# An antibody Fv against a CheY-like receiver domain

The target is a CheY chemotaxis protein or CheY-like receiver domain from Anoxynatronum: MPTTVMVVNDSAFEKMVMGNTLEEMGYHAVLTDEFQVEKVIVQEKPAVVLVNLVMENTTGEQLILRLRQLWPQGAYVLTSCSRDKLEALKDHEALSGIMATPVTRDRLRRVMDEVIKAI

The starting Fv, numbered sequentially along each chain: VH: EVQLQQSGPELVKPGASVKMSCKASGYTFTFFIIHWNKQSHGKSLEWIGYIVPVSGYTGYNHKFKGKATLTVDKSSSTAYMDVRTLTSEDSAVYYCGRLKNLPKFYWGQGTTLTVSS VL: DVLMTQTPLSLPVSLGDQASISCRSSQTLRGYNGNIYLEWYLQKPGQSPKLLIYKASNRDSGVPDRFSGSGSGTDFTLKISRVEAEDLGVYYCFQGASPRRTFGGGTKLEIK

This is the structural model for those sequences.
């Protein structure tokens, strides 16, 4: 079974791009938004959750704090096109990592290698 | 200081229902999930379920689905558990709990429920 | 559901003895992030459970260093190097790795 990576974003376009890149790299991508993620995360059991920082109804770090309580096993990565905002939050205890957008295979590979600490 | 203050002991007859409460203070109530646990006399703790206060979304242990119902009142920072169709097997101490820092827990003091004819 | 099997169920000791309690899980408790979601609690009569060890081996604040936790994956051990009267009670292992939390059956630490 391929490793499940969940993408949480309110932009359909950004989710599609992230999802296609993940699938090309051999991951199973599950695309969701800030309203549905709490309902599905327990069933999907993702290894990695990529959460966009800026969303209309919540910020990514606030959402990650709640999601970690539902699914503590996952690695939580905050994503943003703003490098300054990512840097300001890089040491936030709720995060497993950060990743700049737009996505590239190299950025995804690096963050996956950093945050997945399987046996 | 984080506190979870549970409602007082209940003595009820078989077949009735009871609703117990867990009032939170010292933190932002909507930021943390509330878990409920049952402990029958002389037995281990059993996880009942959780509730996400911001949304009201719940997850239950299959053993307690249909038996226990979890709700919240965000305005009073209070979580509730309703236990229906009571039998003597429901006699237990019931605890609410919230994560302190993952994975740590704050526990309420417990609510003792006695179901007796 | 993740089954937590705890042994022994009862552990009679003399004060000053070493004590060792075992916990086995039916699935790994190691998350994708490398953390191990195994905790140990002590419950004294009439009290709610108190955290002793988190992430399999980390003592909670204020817990004496005579308590140590070890293990990874599915096999875990709590050790008490010199049992004191305040250590008596029921010990539980607990997993928070799966969304459906489960407890071990408990080990009663009591004086012979």
């Amino acid at each position: 079974m391929p490793t499940t990576v969940m993408v949480v974003n309110d932009s359909a376009f950004e989710k599609m791009v992230m999802g296609n890149t993940l699938e090309e790299m051999g991951y199973h991508a599950v695309l969701t938004d800030e309203f549905q993620v709490e309902k599905v995360i327990v069933q999907e059991k993702p290894a990695v959750v990529l959460v966009n920082l800026v969303m209309e109804n919540t910020t990514g770090e606030q959402l990650i704090l709640r999601l970690r309580q539902l699914w503590p096993q996952g690695a939580y990565v905050l994503t943003s096109c703003s490098r300054d905002k990512l840097e300001a939050l890089k040491d936030h205890e709720a995060l497993s990592g950060i990743m700049a957008t737009p996505v590239t295979r190299d950025r995804l590979r690096r963050v996956m290698d950093e945050v997945i600490k399987a046996i | 200081e984080v506190q979870l203050q549970q409602s007082g002991p209940e003595l009820v007859k078989p077949g009735a229902s009871v609703k117990m409460s867990c009032k939170a203070s010292g933190y932002t109530f909507t930021f943390f999930i509330i878990h409920w646990n049952k402990q029958s006399h002389g037995k281990s703790l059993e996880w009942i379920g959780y509730i996400v206060p911001v949304s009201g979304y719940t997850g239950y242990n299959h053993k307690f689905k249909g038996k226990a119902t979890l709700t919240v009142d965000k305005s009073s920072s209070t979580a509730y558990m309703d236990v229906r169709t009571l039998t003597s097997e429901d006699s237990a101490v019931y605890y609410c709990g919230r994560l302190k820092n993952l994975p740590k827990f704050y526990w309420g003091q417990g609510t003792t429920l006695t179901v007796s004819s | 559901d993740v089954l937590m099997t705890q042994t022994p169920l009862s552990l009679p000791v003399s004060l000053g003895d070493q004590a060792s309690i075992s916990c086995r899980s039916s699935q790994t408790l190691r998350g994708y992030n490398g953390n191990i979601y195994l905790e140990w609690y002590l419950q004294k009569p009439g009290q709610s459970p108190k955290l002793l060890i988190y992430k399999a081996s980390n003592r909670d604040s204020g817990v004496p260093d005579r308590f140590s936790g070890s293990g990874s994956g599915t096999d875990f051990t709590l050790k008490i190097s010199r049992v004191e009267a305040e250590d008596l009670g029921v010990y539980y292992c607990f997993q928070g790795a799966s969304p459906r939390r489960t407890f071990g059956g408990g080990t009663k630490l009591e004086i012979k």

All structures and effects on binding described here are computed predictions, not measurements.

## The helical face and the CDR-L1 edge

Step 1 combines VH F31L/L102I with VL A97S. VH F31 hydrogen-bonds through its backbone to target Q69, VH L102 lies against target R68 and Q69, and VL A97 touches and hydrogen-bonds to target Q73. The variant is level with the start by the score, and the start remains the parent. These contacts survive and VH L31 adds target Q62 and L65, while VL R30 loses target I119. Backbone bonds can outlast a side-chain swap, which may explain the tolerance.

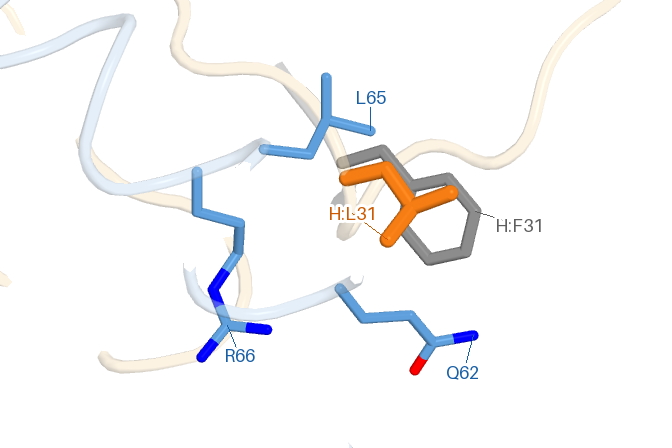
VH F31L beside target Q62, L65 and R66, with the old side chain gray, the new one orange and target residues blue. Dashes in these pictures mark polar contacts in a single prediction; the text counts only contacts that most of the models share.

Step 2 makes VH F31N/Y57F and VL Y32I. VH F31 bonds to target Q69, VH Y57 rests on target K39, and VL Y32 touches target A47 and pairs backbones with Q73 and K117. By the model, this design is more likely to bind, and it becomes the parent. VH N31 keeps its bond and adds target L65, VH F57 spans target E38 and K39, and VL I32 packs against target A47 and Q73, giving up the K117 bond. The new packing may outweigh the losses, which include the VH L102 contacts, but no mutation is isolated.

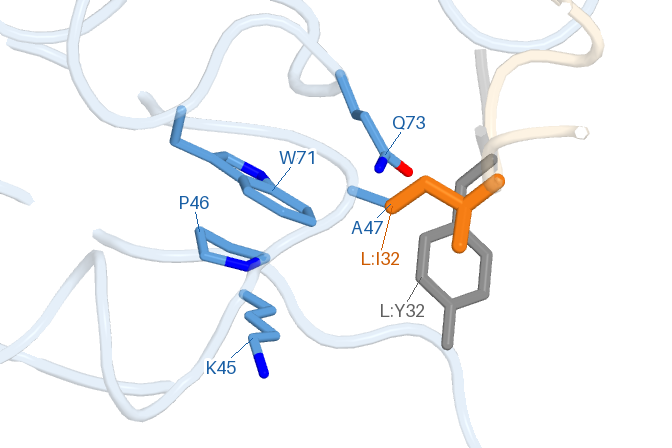
VL Y32I near target A47, W71 and Q73, with the old binder overlaid on the new pose.

## The target loop at P72 and Q73

Step 3 is VL Y37H/S98T. VL Y37 lies against target P72 and Q73 and hydrogen-bonds to the P72 backbone, while VL S98 only grazes target W71. The result is far inferior by the score and is dropped. The model cannot place it reliably on the target. Histidine is shorter than tyrosine and may fail to reach the loop, though the threonine could contribute.

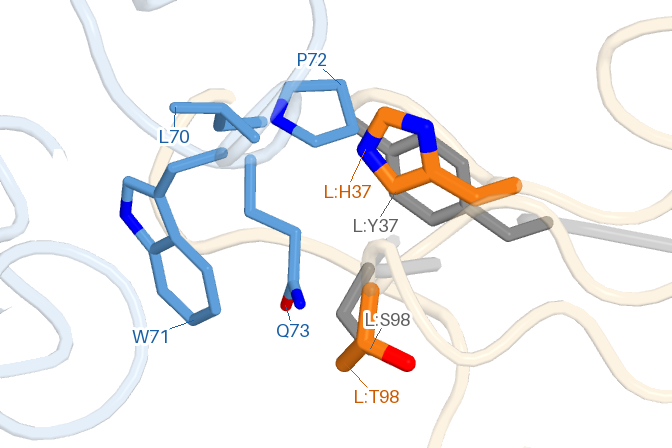
VL Y37H/S98T with target L70, W71, P72 and Q73.

In step 4, VL N33G/G34L/Y37F, N33 starts against target Q73 and I119, G34 has no lasting contact, and Y37 holds the P72 loop. The model finds binding much less likely, so the parent stays. Again no dependable complex emerges. Phenylalanine lacks the bonding hydroxyl, and relocating a glycine could reshape CDR-L1.

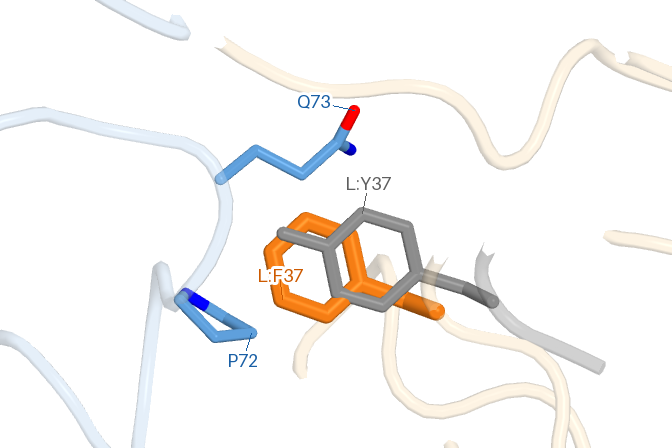
VL Y37F beside target P72 and Q73.

Step 5 pairs VH V54A, at a contact with target R66, with VL N33D, at a contact with target Q73 and I119. Superior by the score, the pair is carried forward. VH A54 still touches R66, and VL D33 keeps only Q73. A smaller residue may sit more easily beside the arginine, but the contacts do not explain the gain.

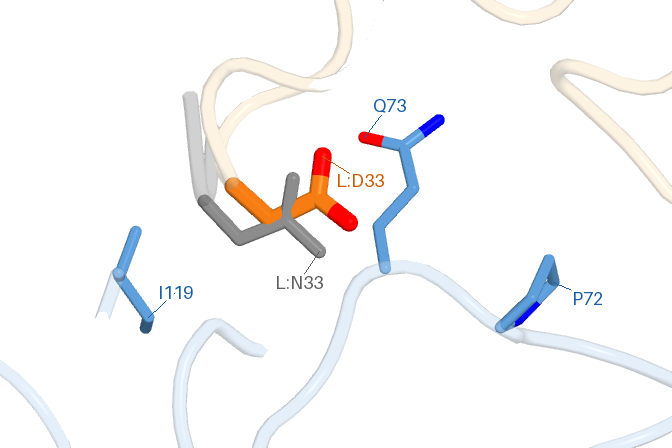
VL N33D near target P72, Q73 and I119.

## Around target Q69 and L70

Step 6 introduces VH I33F/Y50F/A54D. VH I33 packs against target Q69 and L70 and bonds to Q69 through its backbone, VH Y50 touches target L70, and VH A54 touches target R66. This variant is far less likely to bind, by the model, and is discarded. Its position on the target is uncertain. A ring at VH 33 may crowd the center of the site, although the lost hydroxyl or new charge could also matter.

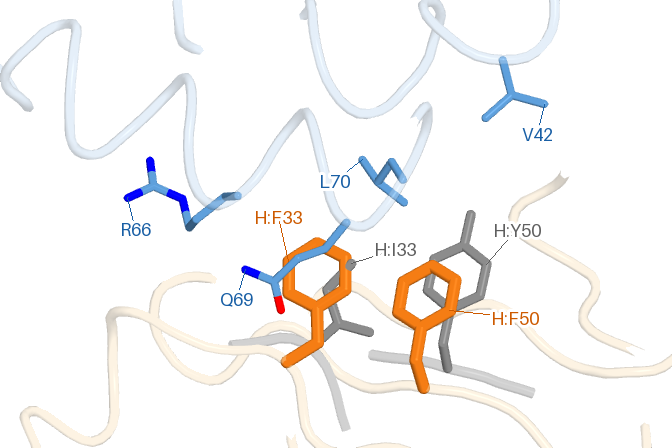
VH I33F/Y50F with target V42, R66, Q69 and L70.

## The flanks and the third CDRs

Step 7 joins VH N31L to VL G31N/Y37F. VH N31 meets target L65 and Q69, VL G31 skims target Q73, and VL Y37 now packs against P72 and Q73 without a steady hydrogen bond. By the score the variant is greatly inferior, and the parent stands. VH L31 adds target Q62 and VL N31 bonds to the target P72 backbone, but VL F37 and I32 both lose Q73. Since VH L31 was tolerated in step 1, a disturbed CDR-L1 is the likelier cause.

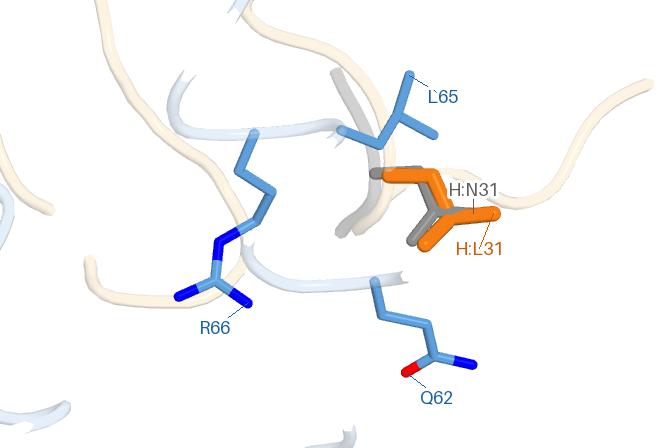
VH N31L beside target Q62, L65 and R66.

Step 8 makes VH P103F and VL R100P, where neither old residue steadily touches the target. Binding becomes less likely, by the model, and the pair is set aside. The new residues make no steady contact either, and VH V52 loses target L70. Removing or adding proline alters backbone freedom, so the effect may be indirect.

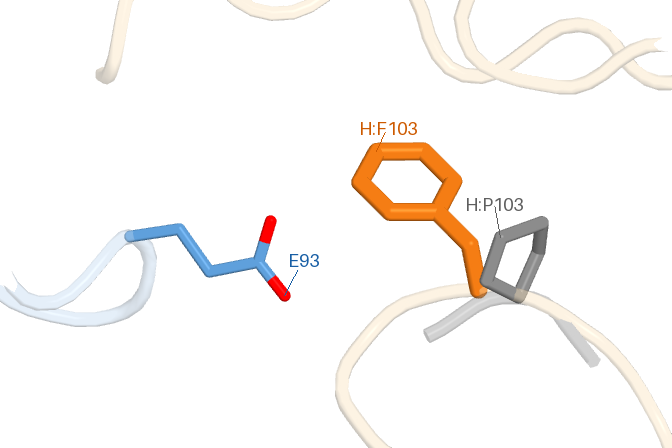
VH P103F and target E93, with the old binder overlaid on the new pose.

Step 9 combines VH L102D with VL D33N/G96I. VH L102 now rests on target P72, VL D33 rests on target Q73, and VL G96 brushes P72. The design is about equal by the score, leaving the parent unchanged. VH D102 leaves the target and the new VL residues only graze it. VL Y37 regains its P72 bond, perhaps offsetting contacts lost by VH L99 and VL I32.

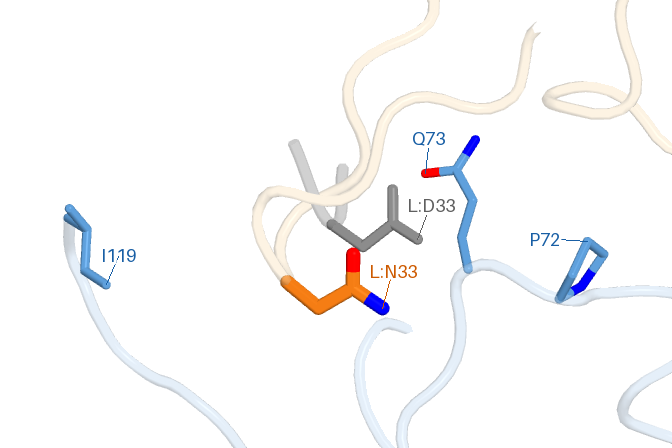
VL D33N near target P72, Q73 and I119.

## CDR-H1 and CDR-H2

Step 10 is VH T30D/S55H/F57Y. VH T30 lightly touches target R66, S55 hydrogen-bonds to target E38, and F57 covers target E38 and K39. The model rates this variant much less likely to bind, and it is not kept. VH D30 still only grazes R66, H55 bonds to and packs against E38, and Y57 trades E38 for a bond to the target F35 backbone. These contacts do not account for the drop, though histidine may be too bulky here.

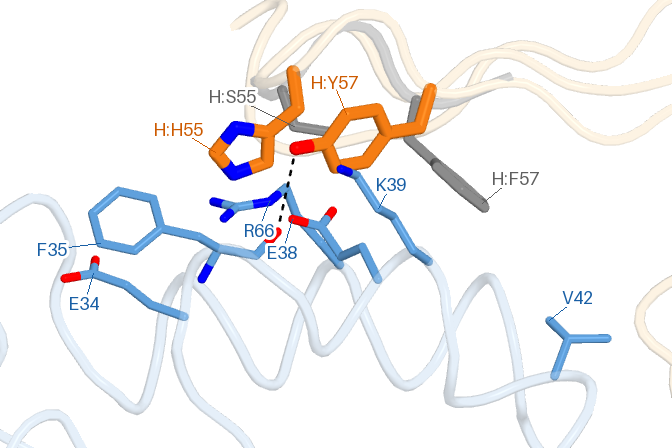
VH F57Y/S55H with target F35, E38 and K39.

Step 11 makes VH I33V/G56D. VH I33 contacts target Q69 and L70, while G56 has no steady partner. The variant is comparable by the score, so the parent is retained. VH V33 reproduces the isoleucine contacts and D56 makes none. Valine keeps the branched, nonpolar shape, which apparently suffices.

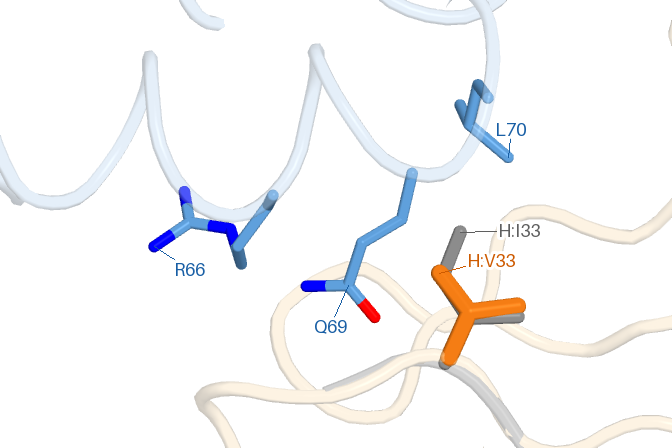
VH I33V beside target R66, Q69 and L70.

## CDR-H3 and its surroundings

In step 12, VH L99P/N101I/P103F, only L99 has a steady contact beforehand, with target Q69. This design is superior by the score and becomes the parent. VH P99 keeps Q69, I101 reaches target L65 and E93, and F103 stays off the target. VL I32 also pairs backbones with target Q73 and K117. Nonpolar packing by I101 is a plausible benefit, perhaps aided by a repositioned proline, but the mutations are not separated.

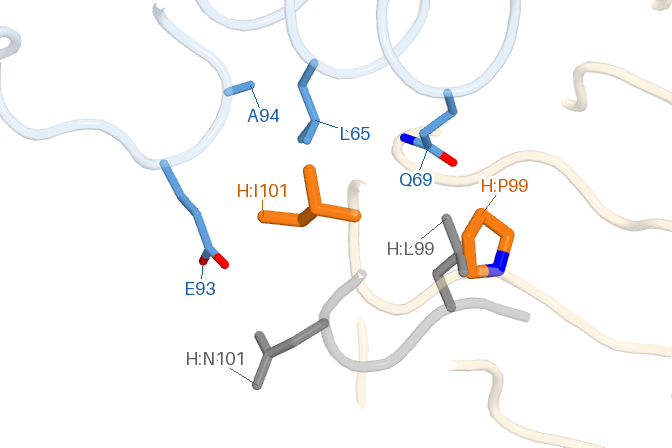
VH N101I/L99P near target L65, Q69 and E93, with the old binder overlaid on the new pose.

Step 13 brings VH N31H/S55F and VL G96Q. VH N31 contacts target L65 and Q69, VH S55 bonds to target E38, and VL G96 grazes target P72. Binding is far less likely, by the model, and the parent remains. VH H31 loses L65, VH F55 touches E38 without bonding, and VL Q96 still only grazes P72, from which VH L102 and VL Y37 withdraw. As in step 10, a ring at VH 55 may displace the binder.

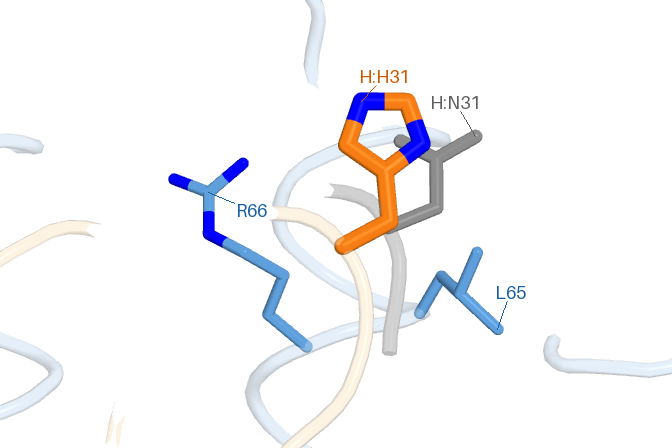
VH N31H beside target L65 and R66.

Step 14 makes VH I33V/G56D/L102S. VH I33 contacts target Q69 and L70, G56 touches nothing steadily, and L102 lies against target R68 and P72. The model finds this design more likely to bind, and it is adopted. VH V33 keeps Q69, D56 stays free, and S102 makes only slight contact. VH V52 returns to target L70 and I101 gains target R68. Because I33V/G56D was neutral in step 11, serine may help by making room for I101, although that comparison involves a different parent.

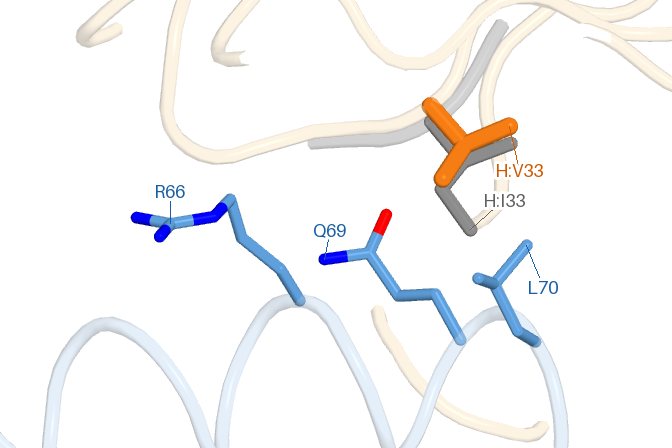
VH I33V with target R66, Q69 and L70.

## The patch over target L70

Step 15 is VH Y50T/V52W, replacing residues that both press on target L70. It is far inferior by the score and is rejected. No reliable binding arrangement is predicted. Threonine may leave a gap where the ring was, while tryptophan may overfill the valine's space.

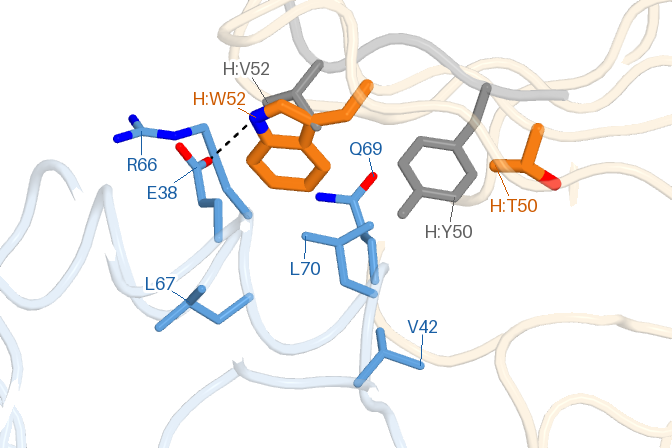
VH V52W/Y50T with target V42, R66, Q69 and L70.

## What the target favors

The best design comes from step 14 and retains the mutations of steps 2, 5 and 12. It is far superior to the start by the score, and its interface is predicted with confidence.

Its sequence: VH: EVQLQQSGPELVKPGASVKMSCKASGYTFTNFVIHWNKQSHGKSLEWIGYIVPASDFTGYNHKFKGKATLTVDKSSSTAYMDVRTLTSEDSAVYYCGRPKISFKFYWGQGTTLTVSS VL: DVLMTQTPLSLPVSLGDQASISCRSSQTLRGIDGNIYLEWYLQKPGQSPKLLIYKASNRDSGVPDRFSGSGSGTDFTLKISRVEAEDLGVYYCFQGASPRRTFGGGTKLEIK

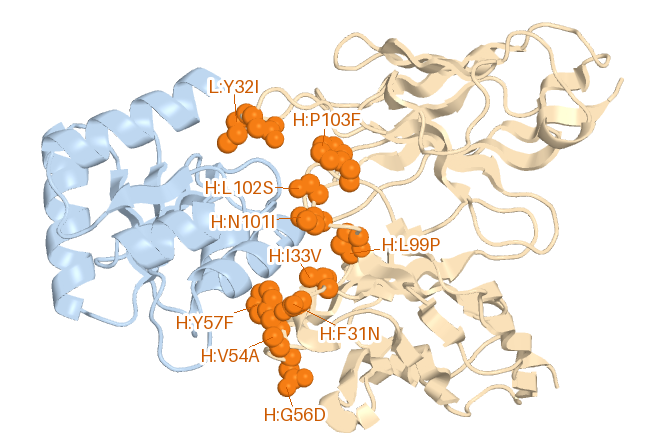
The final complex, with the target pale blue, the binder pale orange and side chains that differ from the start as orange spheres.

The predictions favor an interface centered on target Q69, held by backbone bonds from VH 31 and 33 and packing from VH F32 and P99. VH 33 suits valine or isoleucine, and VH Y50 and V52, with VL P99, give target L70 a nonpolar cover. Nearby, the model favors isoleucine at VH 101 against target L65, R68 and E93, alongside a small residue at VH 102.

At the edges, the favored design has VH A54 against target R66, a small hydrogen-bonding S55 at target E38, and F57 over E38 and K39. VL I32, D33, Y37 and A97 hold the target P72–Q73 loop, with tyrosine offering both a ring and a hydroxyl.

The predictions argue against replacing VL Y37 or VH Y50, and against rings at VH 33, 52 or 55. Each such change came with other mutations, so these cautions are inferences. Added contacts alone do not ensure stronger predicted binding.